Client: Which surface does my nanobody cover on its target, a sequence from bacterial aqualysin-1?

Target: MDEEYNKKGYDFQPNGTYYYSSGGTQRAWLKGPAGTDFDLYLWRWNGSRWVTVASSTGPTSEESISYSGTAGYYVWRIYAYSGSGTYEFWLQRP

Starting nanobody: QVQLVESGGGLVQPGRSLRLSCAASGYAIILLDIAWYRQAPGKQRELVASIKIDGSINYADSVKGRFTISRDNGKNTVYLQMNSLKPEDTAVYYCNVENPLYWGQGTQVTVSS

Consultant: It covers a patch of strands and loops rich in aromatic side chains. Numbering runs sequentially along each chain, with no antibody scheme. All structures and outcomes here are computed, so experiments might tell a different story.

The binder's CDR1 supplies Tyr27, Ala28, Ile30 and Leu31, which lie against target residues including Phe12, Gly16, Tyr18 and Trp50. CDR2's Ile53 meets target Phe12, and CDR3's Asn99 meets target Tyr10. This is our initial working design.

Client: How would binding shift with Glu98Asp and Pro100Asp in CDR3?

Consultant: It is predicted to weaken sharply. Neither original residue holds a steady target contact, yet the mutant cannot be placed reliably. Replacing a rigid proline and adding negative charge might disturb the loop, but the contacts don't explain the loss.

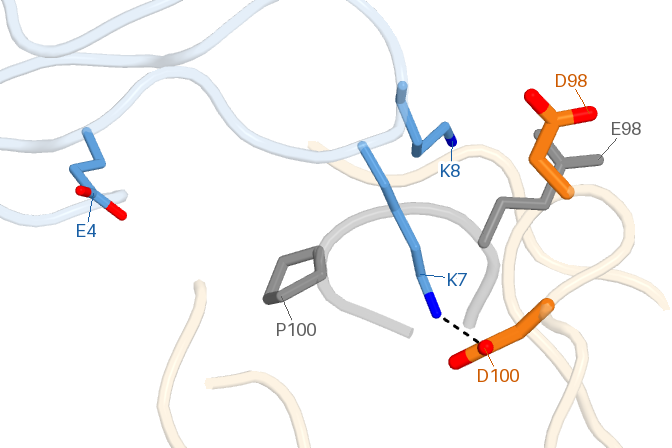
Binder mutations Glu98Asp and Pro100Asp near target Glu4, Lys7 and Lys8, with old side chains gray, new ones orange and target residues blue. Here and below, any dashes link polar atoms that lie close in one sampled model; the description keeps to bonds found in a majority of the models.

Client: Would Ile53Ser with Asn99Ile make a stronger or weaker candidate?

Consultant: Weaker, the prediction suggests. The binder shifts, and Ser53 touches target Trp43 where isoleucine touched Phe12. Ile99 rests against target Gly9 and Tyr10, with a backbone hydrogen bond to Tyr10, and binder Tyr27 gains a hydrogen bond to target Asp11. Losing nonpolar cover on Phe12 may outweigh the gains, though either mutation could be responsible.

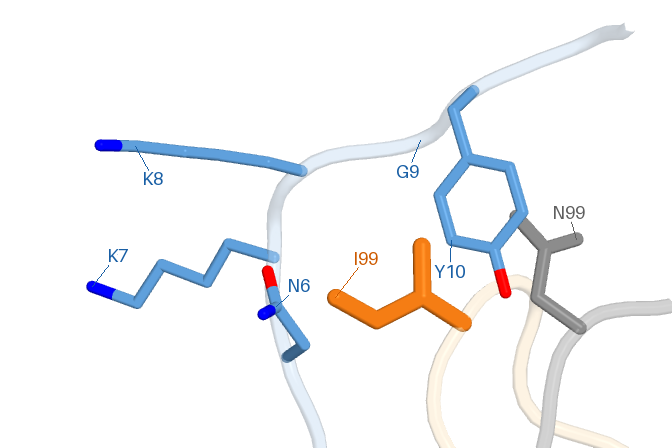
Binder Asn99Ile beside target Lys8, Gly9 and Tyr10.

Client: What's the verdict on Glu98Met alone?

Consultant: Unfavorable, with much weaker predicted binding. Glu98 has no lasting target contact, and with methionine no dependable binding arrangement emerges. Removing this negative charge is apparently not enough to help.

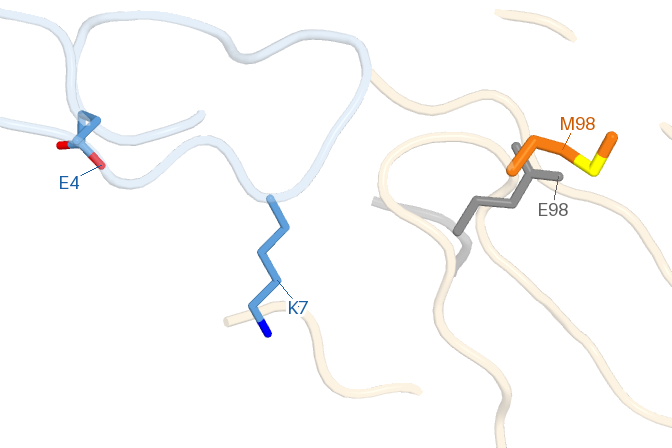
Binder Glu98Met near target Glu4 and Lys7.

Client: Is the Ile53Leu mutant a stronger binder than the working design?

Consultant: No, it is predicted to be far weaker. Ile53 lies against target Phe12, whereas the leucine version finds no convincing fit. The side chains are equally large and similarly nonpolar, so the position of the branch may matter.

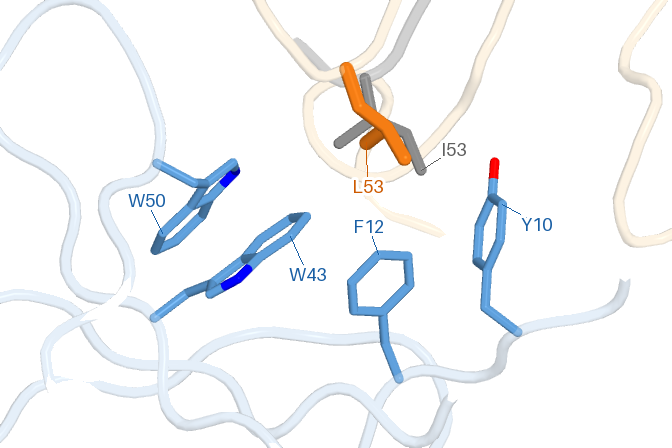
Binder Ile53Leu among target Tyr10, Phe12, Trp43 and Trp50.

Client: Is it fair to say that Ala28Val with Ile53Thr outperforms the working design?

Consultant: No, it underperforms badly in the prediction. Binder Ala28 touches target Tyr18 and forms a backbone-to-backbone hydrogen bond with Gly16, while the mutant's placement is uncertain. Valine could crowd that close approach, or threonine could be too small and polar for target Phe12.

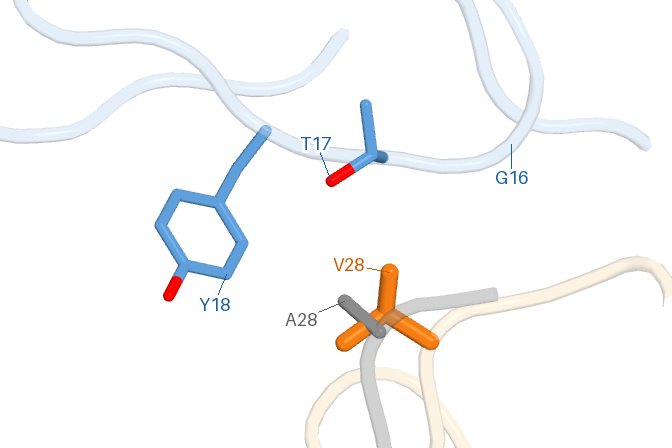
Binder Ala28Val beside target Gly16, Thr17 and Tyr18.

Client: Imagine changing only Tyr27Asn and Asn99Lys. How would affinity compare?

Consultant: Expected affinity is much lower. Binder Tyr27 rests on target Phe12 and Gly16, and Asn99 touches Tyr10 and hydrogen-bonds to its backbone. With the aromatic ring and that short amide both replaced, no trustworthy complex emerges, and the blame cannot be divided.

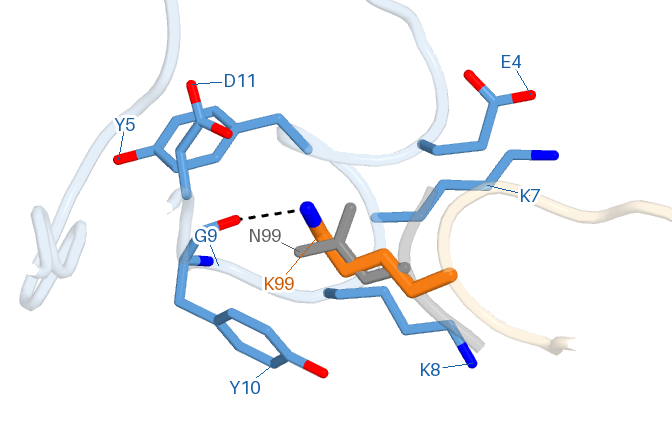
Binder Asn99Lys near target Lys8, Gly9, Tyr10 and Asp11.

Client: What happens to binding with Glu98Gly and Leu101Lys?

Consultant: It is predicted to strengthen. Neither CDR3 position holds a steady target contact before or after, so the cause looks indirect. Glycine allows more backbone conformations, and the pair makes the loop more positive, but neither mutation can take the credit alone. Both enter the working design.

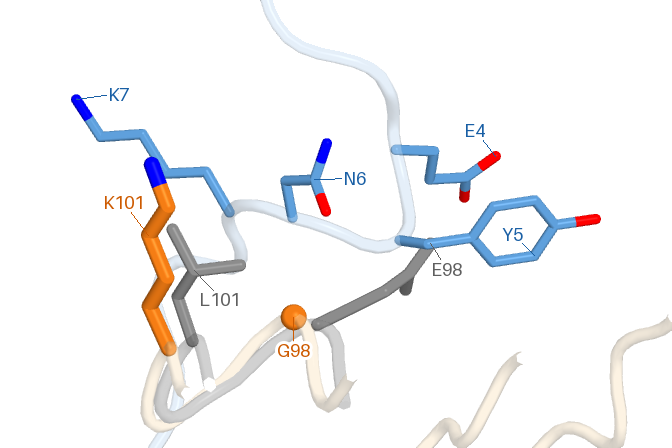
Binder Glu98Gly and Leu101Lys near target Glu4, Tyr5, Asn6 and Lys7.

Client: Would Tyr27Gln with Gly98Ala be stronger or weaker?

Consultant: Much weaker, by the prediction. Binder Gln27 hydrogen-bonds to the backbone of target Gly16, but the binder moves and its Ala28 loses its own backbone bond to that residue. Ala98, like glycine, stays without a steady contact. Losing the tyrosine ring may unsettle CDR1, although alanine could also constrain CDR3.

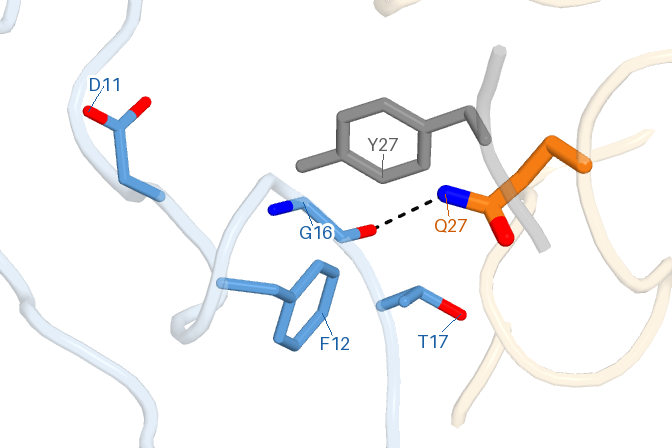
Binder Tyr27Gln near target Asp11, Phe12, Gly16 and Thr17.

Client: And the verdict on Asp33Gln in CDR1?

Consultant: Unfavorable, with a large predicted loss. Binder Asp33 only grazes target Tyr10, yet the longer, neutral glutamine leaves the binder without a credible position. So slight a contact does not account for the result.

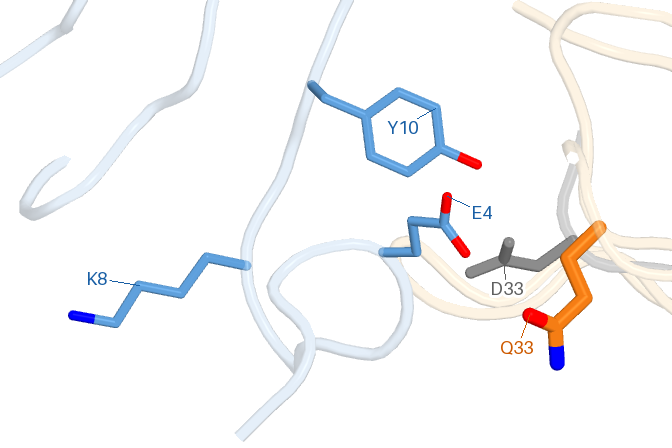
Binder Asp33Gln near target Glu4, Lys8 and Tyr10.

Client: Does Val97Asn give a stronger binder than the working design?

Consultant: No, predicted binding is far weaker. Binder Val97 has no steady target contact, and asparagine merely brushes target Lys8. Elsewhere, binder Ile30 loses its backbone hydrogen bond to target Trp50, and Asn99 loses both its bond and its packing with target Tyr10. The nonpolar valine may support the loops from within.

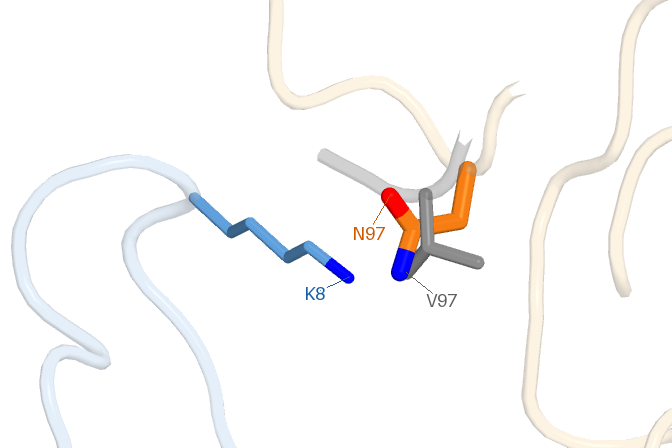
Binder Val97Asn near target Lys8.

Client: Would I be correct that Ile53Trp with Asn96Lys outperforms the working design?

Consultant: No, it falls far short in the prediction. Binder Ile53 now nestles among target Tyr10, Phe12 and Trp43, while Asn96 in CDR3 has no steady contact. The mutant has no reliable placement. Tryptophan may be too bulky among those rings, but the lysine could also contribute.

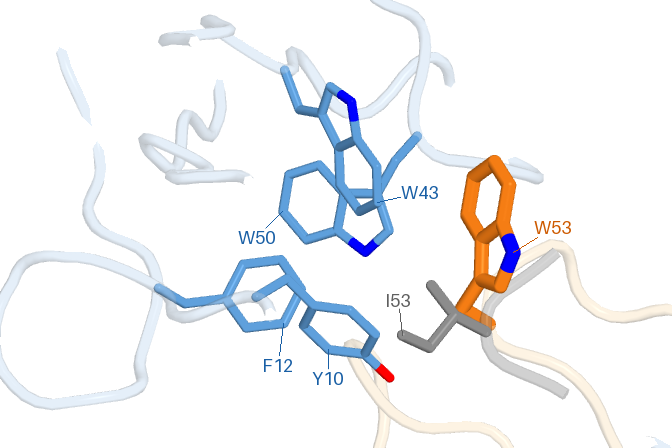
Binder Ile53Trp among target Tyr10, Phe12, Trp43 and Trp50.

Client: Suppose the only difference is Asn99Arg. How does affinity compare?

Consultant: Predicted affinity is lower. Binder Arg99 lies against target Gly9 and Tyr10 but lacks asparagine's hydrogen bond to the Tyr10 backbone. The short amide seems better placed for that bond than a long, charged side chain.

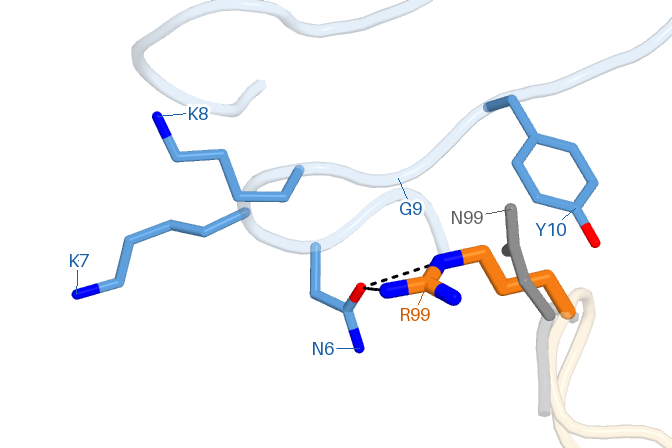
Binder Asn99Arg beside target Lys8, Gly9 and Tyr10.

Client: How would binding respond to Ile30Leu in CDR1?

Consultant: It would probably strengthen, according to the prediction. Binder Leu30 keeps isoleucine's contacts with target Tyr18, Trp45 and Trp50, including the backbone hydrogen bond to Trp50. The binder also shifts, and its framework Asn73 gains a hydrogen bond to target Tyr18. Branching farther from the backbone may seat the side chain better among these rings. Leu30 joins the working design.

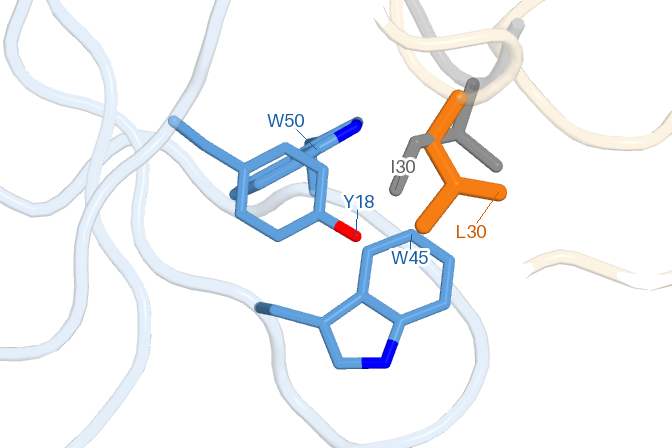
Binder Ile30Leu against target Tyr18, Trp45 and Trp50.

Client: Is Leu31Val a stronger or a weaker candidate?

Consultant: Far weaker, as modelled. Binder Leu31 spans target Phe12, Gly16, Thr17, Trp50 and Val75. Valine retains Phe12, Trp50 and Val75 but loses Gly16 and Thr17, which suggests that this hollow needs leucine's reach as well as its nonpolar character.

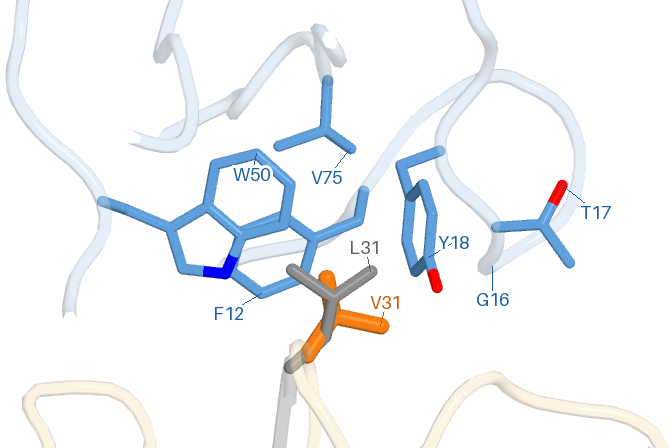
Binder Leu31Val among target Phe12, Gly16, Thr17, Trp50 and Val75.

Client: What's the verdict on Leu30Ile with Asn99Met?

Consultant: Unfavorable, with predicted binding falling steeply. The mutant has no dependable position on the target. Isoleucine at binder position 30 reverses a gain but has fitted before, so I suspect methionine, which lacks the amide that Asn99 offers to the backbone of target Tyr10.

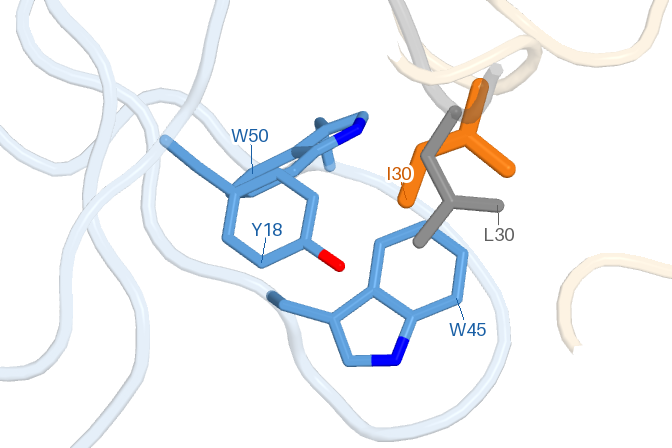
Binder Leu30Ile against target Tyr18, Trp45 and Trp50.

Client: Is the Leu30Arg mutant stronger than the working design?

Consultant: No, it is expected to be much weaker. Binder Leu30 sits among target Tyr18, Trp45 and Trp50, and with arginine no convincing complex forms. Arginine can stack on aromatic rings, but here its length and charge probably suit the site poorly.

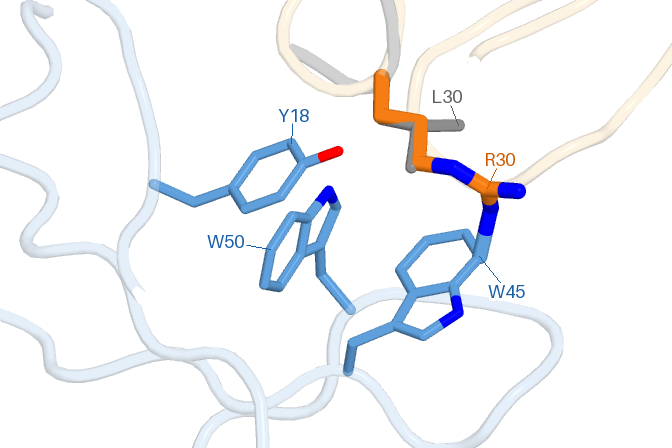
Binder Leu30Arg near target Tyr18, Trp45 and Trp50.

Client: Is it correct that Leu30Ile with Lys101Ala outperforms the working design?

Consultant: No, it is predicted to underperform. Binder Ile30 keeps the same aromatic partners and backbone bond, but Asn73 loses its hydrogen bond to target Tyr18, mirroring the earlier gain with leucine. Neither lysine nor alanine at binder position 101 contacts the target steadily, so that mutation's share is unclear.

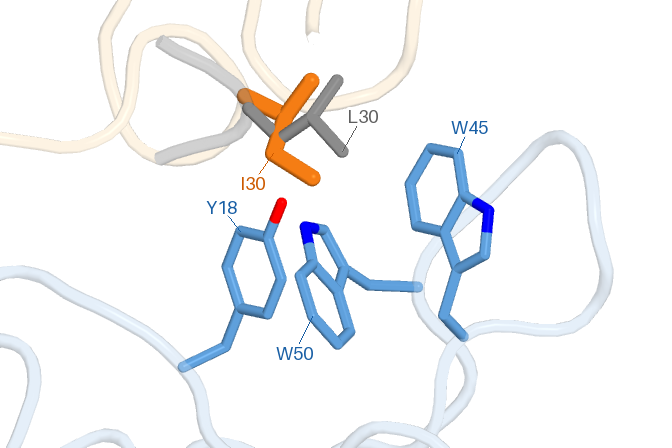
Binder Leu30Ile beside target Tyr18, Trp45 and Trp50.

Client: Which design comes out best overall?

Consultant: The one carrying Ile30Leu, Glu98Gly and Leu101Lys. It is predicted to bind far better than the start, although its modelled interface is only moderately certain.

Final nanobody: QVQLVESGGGLVQPGRSLRLSCAASGYAILLLDIAWYRQAPGKQRELVASIKIDGSINYADSVKGRFTISRDNGKNTVYLQMNSLKPEDTAVYYCNVGNPKYWGQGTQVTVSS

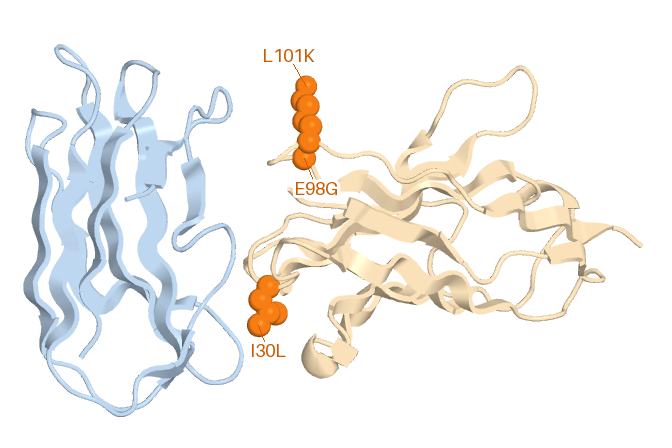
The final complex, with the target pale blue, the binder pale orange and side chains that differ from the start as orange spheres.

Client: So what does this target want from a binder?

Consultant: The predictions favor medium-sized nonpolar side chains shaped to fit its aromatic surface. On the binder, that means Leu30 against target Tyr18, Trp45 and Trp50, Leu31 reaching from Phe12 and Trp50 to Gly16 and Thr17, and Ile53 among Tyr10, Phe12 and Trp43.

Around them, the favored hydrogen bonds join binder Ala28 to target Gly16, the Leu30 backbone to Trp50, Asn73 to Tyr18, and Asn99 to the Tyr10 backbone. Binder Tyr27 and Ala28 look worth keeping, and Gly98 with Lys101 is favored as a pair, though all that evidence comes from combined mutations.

The predictions argue against arginine at binder positions 30 or 99, shortening Leu31, and even the modest swap of Ile53 to leucine. They also favor leaving binder Asp33 and Val97 alone, since a residue can matter with little or no target contact.